# Mutations in an antibody Fv directed at a Mesotoga UPF0033 protein

The target was a UPF0033 domain-containing protein from Mesotoga.

Target sequence: MKPDQLLDMRGESCPIPDIQARKTLENISPGEVLLVIVDYPLSGERIPVSIHKEGHEIIKKIADKYGDIKIYIRRRQNA

Starting Fv, numbered sequentially along each chain: VH: DVKLVESGGGLVKLGGSLKLSCAASGFSLSTFNMSWVRQTPEKRLELVAVIIGTVGNTYYPDTVKGRFTISRDNAQNTLYLQMSSLKSEDTALYYCARKGLDTGSALQYWGQGTTLTVSS VL: DVVMTQTPLSLPVSLGDQASISCRSSQSLVHSNGYSHLHWYLQKPGQSPKLLIYKVSYRASGVPDRFSGSGSGTDFTLKISRVEAEDLGVYFCSQGSSTSYTFGGGTKLEIK

Folding the sequences together gives this model.
């Protein structure tokens, strides 16, 4: 799946990846797909929860054997 | 193939300004985190700027914050480093660098570097 | 800031020797995920740095298996099992995140 936007936060710990993912989503167009890449397990757990609470769609979350977690998010429509 | 080519280095007087360029090929510059790393005459490596995400949030160490600005032109696929209020300790070989896809935070791709010399 | 200290600063060897380079961080690099963002680069004379080892022990593409990395916490080691002429140059360790990197001072591997 080809994302429209990319945010690579590998090496960062909470709460930085969550904060940056939410800020990025607010600055992209409704319906666009953001790929967030993290390698901190707590970020992989927290980001989907906080993104869902803001109304965005988690398309998929993929973890690889090297600890990288790729989260594909569709920006919500405006209210 | 990924290729990074820096340019724009030169001799500048104390307090002067200079803008470095990094031409990228083999990937879209707007979709990757990009860094400027400098190597001092003592051969020490120091990060001086990062631009992340497609929105382009920026980060700087305290040693250059307020004096250096990283930016990019997505249409020309070119990264920039605008430097001002230059000091003698800014004399260095400046590299642009990019992370690998599967190498964590490691900088997998580096250009050849361009030299800034700050003279009194 | 996380300070990275490398030893030795210079490592004279004969070809075929085993070489060992140490890197120590001022803070633990272990996150709750068990991975450390500790990387090694080789800079050959007249060249830019080249990624050698990432995340402590993973070899970058094209890096021979005579190179190995190990360590945890604050203490990390790069080993070369049999030094070849193409291995000569300056080795740097680094730690970092998406927004910050710091590098060791370098270790020059040279023929004695």
């Amino acid at each position: 799946m080809k994302p429209d936007q990319l945010l690579d936060m590998r090496g960062e710990s909470c709460p930085i990846p969550d904060i940056q993912a939410r800020k990025t989503l607010e600055n992209i167009s409704p319906g666009e797909v953001l790929l967030v890449i993290v390698d901190y397990p707590l970020s992989g757990e927290r980001i989907p929860v906080s993104i869902h609470k803001e109304g965005h769609e988690i398309i998929k979350k993929i973890a690889d054997k090297y600890g990288d977690i790729k989260i594909y998010i569709r920006r919500r429509q405006n209210a | 193939d990924v290729k990074l080519v820096e340019s724009g280095g030169g001799l500048v007087k104390l307090g002067g300004s200079l803008k470095l360029s990094c031409a990228a090929s083999g990937f879209s510059l707007s979709t990757f985190n990009m860094s400027w790393v400098r190597q001092t005459p003592e051969k020490r490596l120091e990060l001086v700027a990062v631009i992340i995400g497609t929105v382009g949030n920026t980060y700087y160490p305290d040693t250059v914050k307020g004096r250096f600005t990283i930016s990019r032109d997505n249409a020309q696929n070119t990264l920039y480093l605008q430097m001002s209020s230059l000091k003698s300790e800014d004399t260095a070989l400046y590299y642009c660098a990019r992370k690998g896809l599967d190498t964590g935070s490691a900088l997998q791709y580096w250009g050849q570097g361009t030299t800034l010399t700050v003279s009194s | 800031d996380v300070v990275m200290t490398q030893t030795p600063l210079s490592l004279p060897v004969s070809l075929g020797d085993q070489a060992s380079i140490s890197c120590r961080s001022s803070q633990s690099l272990v996150h709750s995920n068990g991975y450390s963002h500790l990387h090694w680069y080789l800079q050959k004379p007249g060249q830019s740095p080249k990624l050698l080892i990432y995340k402590v022990s993973y070899r970058a593409s094209g890096v021979p298996d005579r190179f190995s990395g190990s360590g945890s916490g604050t203490d990390f080691t790069l080993k070369i099992s049999r030094v070849e002429a193409e291995d000569l140059g300056v080795y740097f360790c680094s730690q970092g995140s998406s927004t910050s990197y710091t590098f060791g001072g370098g270790t020059k591997l040279e023929i004695k």

All structures and changes in binding reported here were predicted by computation, not measured.

## CDR-H3 and the CDR1 loops

In round 1, the VH p.Phe32Tyr + VH p.Lys99Arg variant was predicted to bind the target better than the starting design, which could not be placed on it with confidence. VH Tyr32 packed against target Leu6. VH Arg99 formed a salt bridge with target Asp8 and a hydrogen bond to the backbone of target Arg10, despite the like charge of that residue. Arginine's broad guanidinium group may suit this double role, although neither mutation was tested alone. The variant became the incumbent.

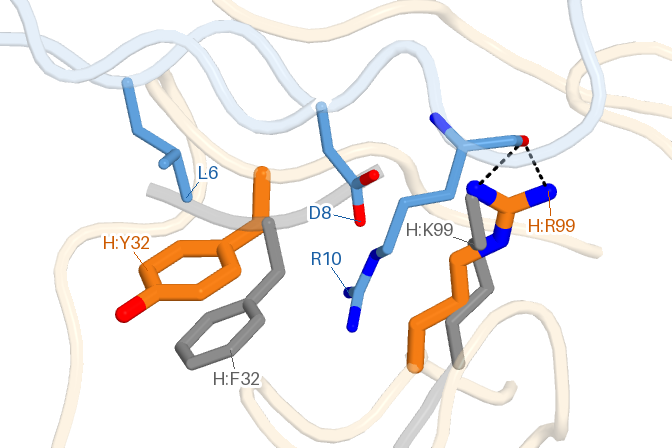
VH p.Lys99Arg and VH p.Phe32Tyr with target Leu6, Asp8 and Arg10, showing old side chains in gray, new ones in orange and target residues in blue. In every panel, a dashed line is a polar contact in that particular model; the description keeps to bonds found in a majority of the models.

Round 2 examined VH p.Gly104Tyr + VL p.Asn33Asp, and the result was a large predicted loss relative to the incumbent. The backbone of VH Gly104 had hydrogen-bonded to target Arg10, while VL Asn33 had bonded to the backbone of target Asp39 and packed against Asp39 and Pro41. The variant had no reliable pose. Crowding by the tyrosine and repulsion between the new aspartate and target Asp39 were both plausible causes.

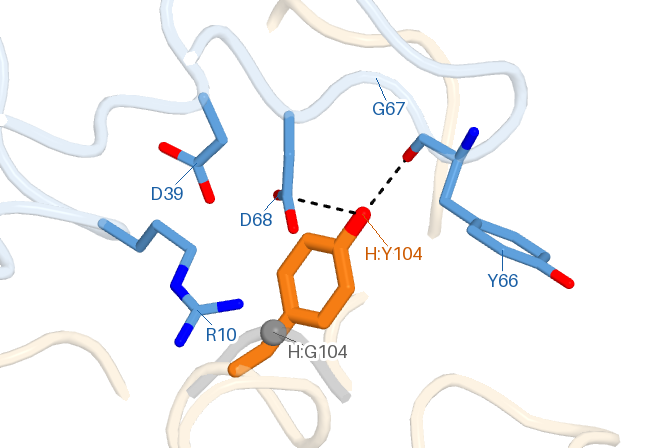
VH p.Gly104Tyr with target Arg10, Asp39, Tyr66, Gly67 and Asp68.

In round 3, the modelled grip of VH p.Gly104Tyr + VL p.Tyr35Thr was far looser than the incumbent's. VL Tyr35 had packed against target Tyr66 and Gly67 and hydrogen-bonded to the backbone of target Lys65, a reach that threonine probably lacks. Again no dependable complex emerged. The mutation shared with round 2 cast suspicion on VH position 104 without isolating it.

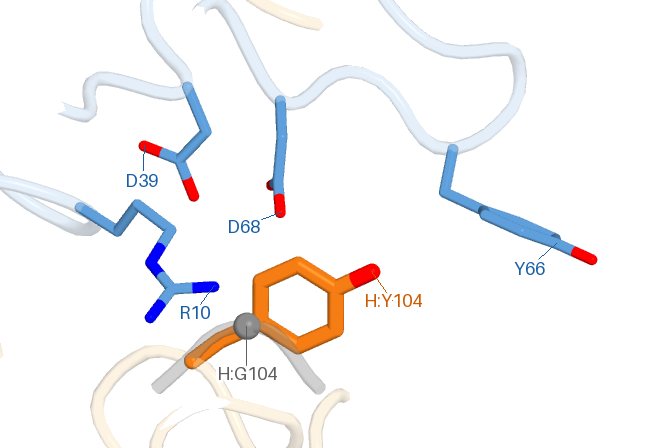
VH p.Gly104Tyr with target Arg10, Asp39, Tyr66 and Asp68.

## The VL face

With VL p.Ser97Tyr + VL p.Ser98Lys, in round 4, the complex was expected to form less readily. VL Ser98 had packed against target Glu12 and hydrogen-bonded to it, including through its own backbone. Lysine made no salt bridge there and packed against target Gly11 instead. VL Tyr97, like the serine before it, only grazed the same target loop. VH Val55 gained contact with target Gln20, but losing the hold on Glu12 probably mattered more.

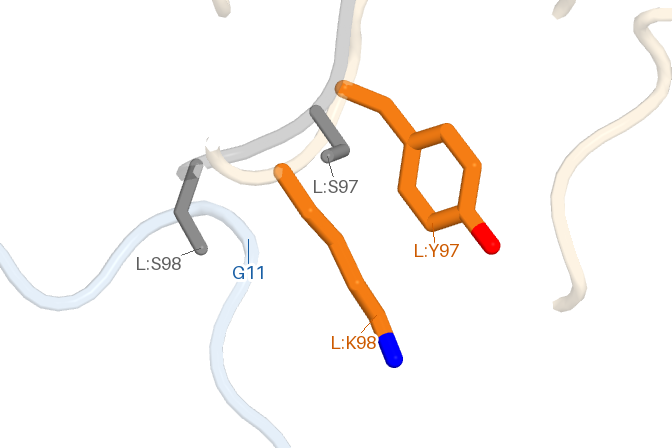
VL p.Ser98Lys and VL p.Ser97Tyr with target Gly11, the previous binder superposed on the new pose.

With VL p.Ser32Tyr + VL p.Tyr54His in place for round 5, predicted binding stayed about level. VL position 32 lay against target Tyr40 with either side chain, and the framework residue VL His54 sat more closely against target Tyr66 than tyrosine had. Elsewhere, VH Thr31 gained packing with target Leu6 and VL Lys55 with target Tyr66. VH Thr54 traded its hydrogen bond to target Gln5 for one to the Leu6 backbone, and VL Ser98 lost its backbone bond to target Glu12. These changes apparently cancelled, and the incumbent stood.

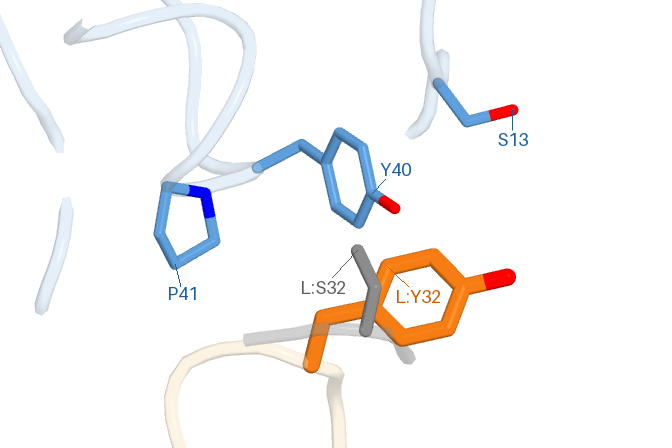
VL p.Ser32Tyr with target Ser13, Tyr40 and Pro41.

In round 6, the VL p.Tyr35Phe + VL p.Tyr54Ser variant was computed to bind about as well as the incumbent and was not retained. VL Phe35 kept the packing against target Tyr66 and Gly67 but, lacking a hydroxyl, lost the bond to the Lys65 backbone. VL Tyr58 gained a bond to that backbone, and VH Thr54 one to the backbone of target Leu6. VL position 54 remained marginal to the interface. The ring at VL position 35 therefore seemed more useful than its hydroxyl.

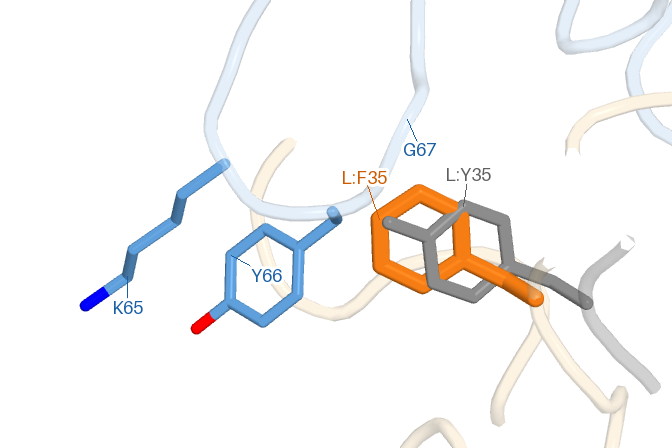
VL p.Tyr35Phe with target Lys65, Tyr66 and Gly67.

## CDR-H3 and the surrounding loops

Round 7 assessed VH p.Gly104Trp + VL p.Asn33His and returned a predicted loss against the incumbent. The variant could not be positioned reliably. Both mutations put rings where smaller residues had made hydrogen bonds, to target Arg10 and Asp39 respectively, so either might have been too bulky.

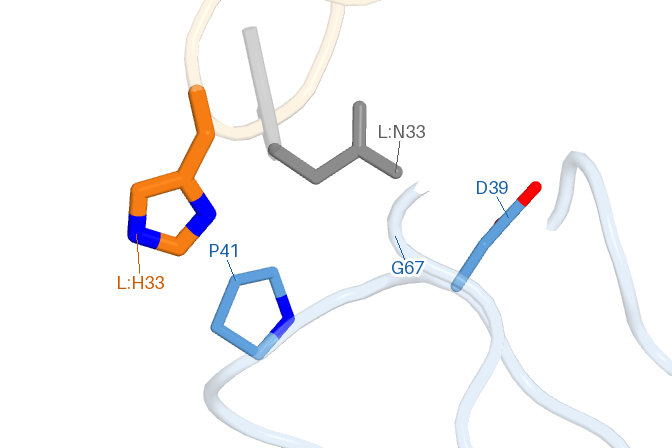
VL p.Asn33His with target Asp39, Pro41 and Gly67, the variant superposed on the earlier design's pose.

In round 8, the predicted hold of VH p.Val55Leu + VH p.Gly104Glu on the target was much looser. VH Val55 had packed against target Lys23 and helical Thr24, and the longer leucine may have fitted less well. The model settled on no trustworthy arrangement. Even a charge complementary to target Arg10 thus brought no evident benefit at VH position 104 in this pairing.

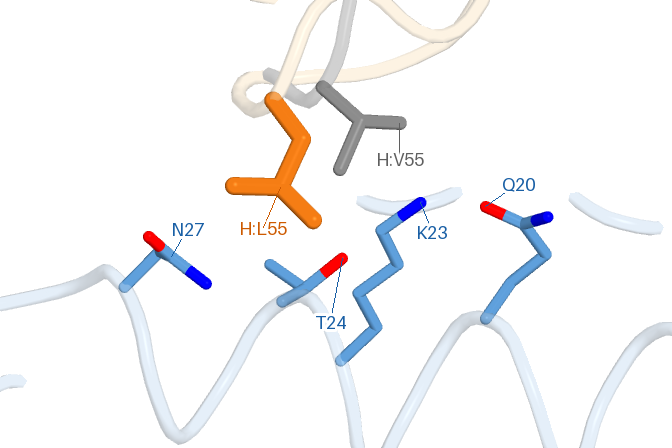
VH p.Val55Leu with target Gln20, Lys23, Thr24 and Asn27.

With VH p.Ser105Asn + VL p.Lys55Ser, in round 9, the complex was predicted to form more readily. VH position 105 only brushed target Arg10 before and after. VL Lys55 had made a salt bridge with target Asp68 and a hydrogen bond to the Tyr66 backbone, and serine gave up both. However, VH Leu101 now packed against target Leu6, the VH Asp102 backbone bonded to target Tyr66, and VL Asn33 bonded to the backbone of target Gly67. Removing the long lysine may have let neighbouring loops settle, though the contribution of each mutation was unresolved. This variant became the incumbent.

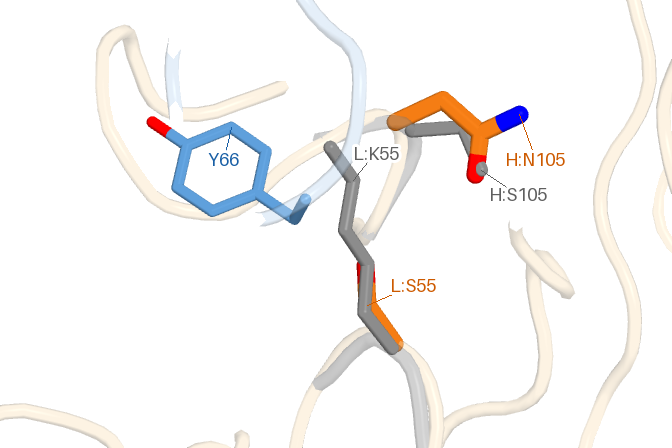
VL p.Lys55Ser and VH p.Ser105Asn with target Tyr66, the previous binder superposed on the new pose.

## CDR-L1, CDR-H1 and the CDR2 loops

Under VH p.Tyr59Phe + VL p.His31Pro, in round 10, predicted binding fell. VH Tyr59 had lightly touched target Glu12, and VL His31 had packed against target Asp39. Neither replacement kept a stable contact, and VL Tyr35 lost its bond to the backbone of target Lys65. Proline restricts the backbone and may have reshaped CDR-L1.

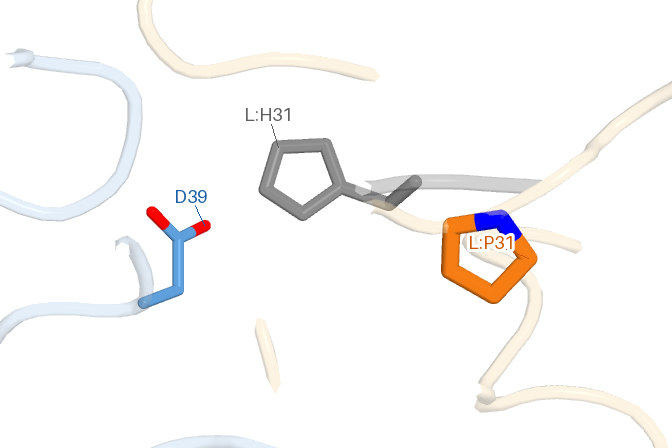
VL p.His31Pro with target Asp39.

In round 11, the VH p.Asn33Gln + VL p.Asn33Asp variant was predicted to bind far worse than the incumbent. VH Asn33 had hydrogen-bonded to the backbone of target Asp8, and VL Asn33 to the backbones of target Asp39 and Gly67. No credible pose remained. Glutamine may have overshot its partner, while aspartate cannot donate a side-chain hydrogen bond as asparagine does.

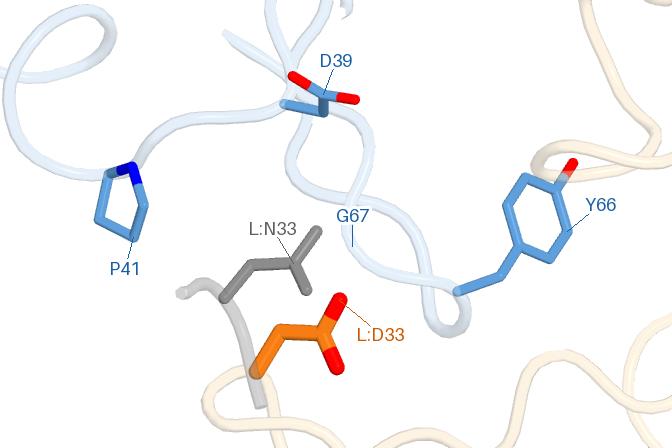
VL p.Asn33Asp with target Asp39, Pro41, Tyr66 and Gly67.

For VH p.Ile52Asp + VL p.Ser55Asp, in round 12, the computed result was a loss relative to the incumbent. The slight contacts of VH Ile52 with target Met9 and of VL Ser55 with target Tyr66 disappeared. VL Asn33 gained packing with target Asp39, but the hydrogen bonds of VH Asn33, Arg99 and Asp102 to target Asp8, Arg10 and Tyr66, respectively, were lost. The added negative charge may have displaced the binder from this acid-rich surface.

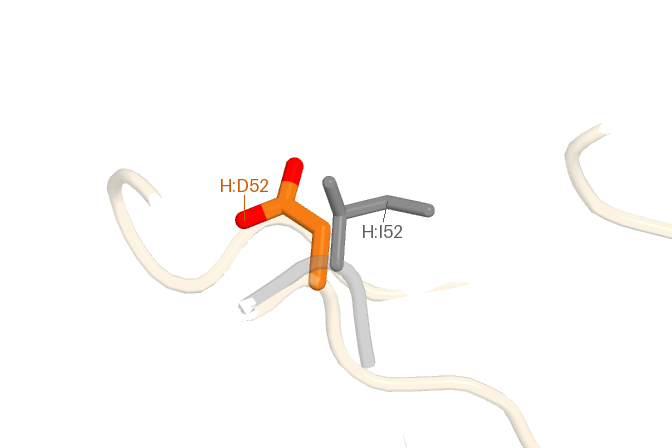
VH p.Ile52Asp, with the previous binder superposed on the new pose and no target residue near enough to be drawn.

## CDR-H3 and peripheral positions

In round 13, VH p.Gly104Gln + VL p.Ser32Leu was modelled to grip the target far more loosely. VH Gln104 kept the backbone bond to target Arg10 and added a bond to the Tyr66 backbone, and VL Leu32 packed against target Tyr40 as serine had. VL Asn33 lost its bond to target Gly67. These contacts did not explain so large a decline.

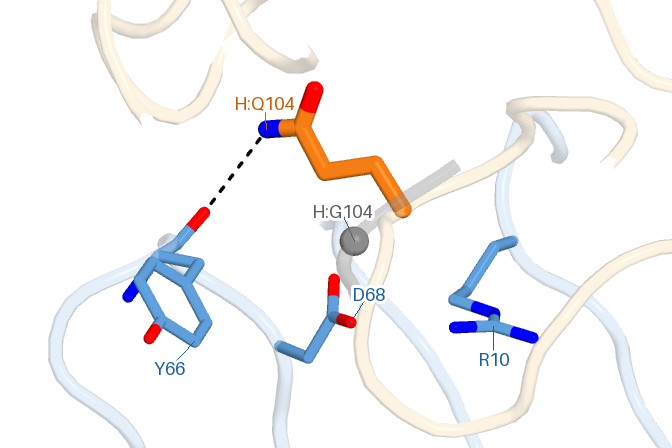
VH p.Gly104Gln with target Arg10, Tyr66 and Asp68.

With VH p.Asp102Leu + VL p.Tyr58Trp, in round 14, the complex was expected to form much less readily. VH Asp102, although close to the like-charged target Asp64, had made a salt bridge with target Lys70 that leucine could not reproduce. VL Tyr58 had packed against target Lys65 and Tyr66 and bonded to the Lys65 backbone. The variant's placement was uncertain, and either the lost charge or the larger ring could have been responsible.

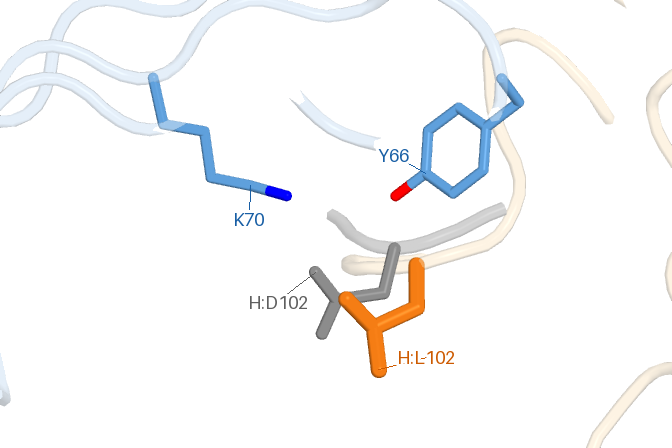
VH p.Asp102Leu with target Tyr66 and Lys70, the variant superposed on the earlier design's pose.

With VH p.Ser28Thr + VH p.Asn105Thr in place for round 15, predicted binding rose. VH position 28 made no lasting target contact with either residue. VH Thr105 packed against target Arg10, which asparagine had only skimmed, so its branched side chain was the likelier, though unisolated, source of the gain. The VH Leu101 contact with target Leu6 and the VH Asp102 backbone bond to target Tyr66, both acquired in round 9, were lost. The variant became the incumbent.

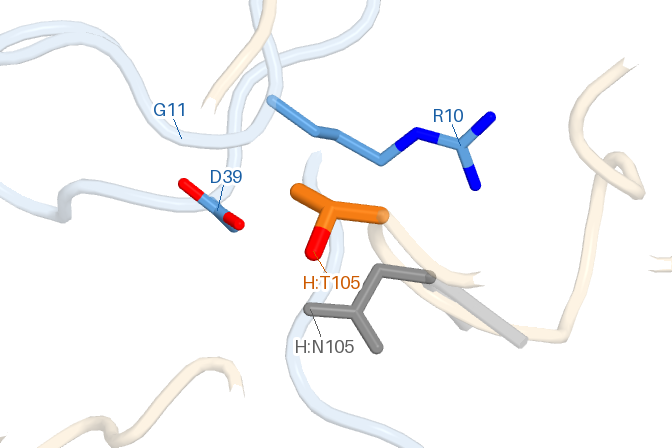
VH p.Asn105Thr with target Arg10, Gly11 and Asp39.

## The interface as a whole

The best design overall was that of round 15. Relative to the start, it carried VH p.Ser28Thr + VH p.Phe32Tyr + VH p.Lys99Arg + VH p.Ser105Thr + VL p.Lys55Ser. It was predicted to bind far better than the starting Fv, and its interface was modelled with moderate confidence.

Final sequence: VH: DVKLVESGGGLVKLGGSLKLSCAASGFTLSTYNMSWVRQTPEKRLELVAVIIGTVGNTYYPDTVKGRFTISRDNAQNTLYLQMSSLKSEDTALYYCARRGLDTGTALQYWGQGTTLTVSS VL: DVVMTQTPLSLPVSLGDQASISCRSSQSLVHSNGYSHLHWYLQKPGQSPKLLIYSVSYRASGVPDRFSGSGSGTDFTLKISRVEAEDLGVYFCSQGSSTSYTFGGGTKLEIK

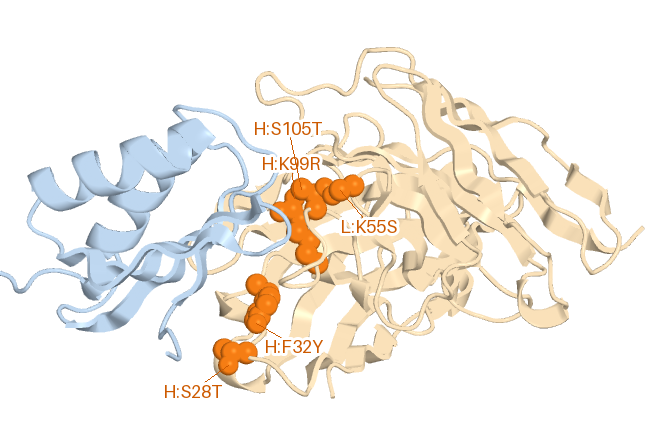
The final complex, with the target in pale blue, the binder in pale orange and side chains that differ from the start as orange spheres.

The predictions favored an interface centred on target Asp8 and Arg10. VH Arg99 supplied the positive charge for Asp8, and VH Asn33 a short amide for its backbone. The backbones of VH Gly100, Leu101 and Gly104 hydrogen-bonded to Arg10, with the compact VH Thr105 packed alongside. Nearby, VH Tyr32 offered a ring to target Leu6, VH Thr54 and Val55 offered small branched side chains to the surface at target Gln5 and Thr24, and VH Asp102 offered a negative charge to target Lys70.

On the VL side, the predictions favored the neutral amide of Asn33 at the target Asp39 backbone, the small hydroxyl-bearing Ser98 at target Glu12, and the rings of His31, Tyr35 and Tyr58 against target Tyr40, Asp39 and Tyr66, respectively. Serine sufficed at VL position 55, and VL position 54 tolerated substitution.

The predictions disfavored every variant that replaced VH Gly104 or VL Asn33, as well as those with proline at VL position 31, lysine at VL position 98, leucine at VH position 102, or aspartates at VH position 52 and VL position 55. Because mutations always came in pairs, these preferences remained inferences, best supported where the same position was changed repeatedly.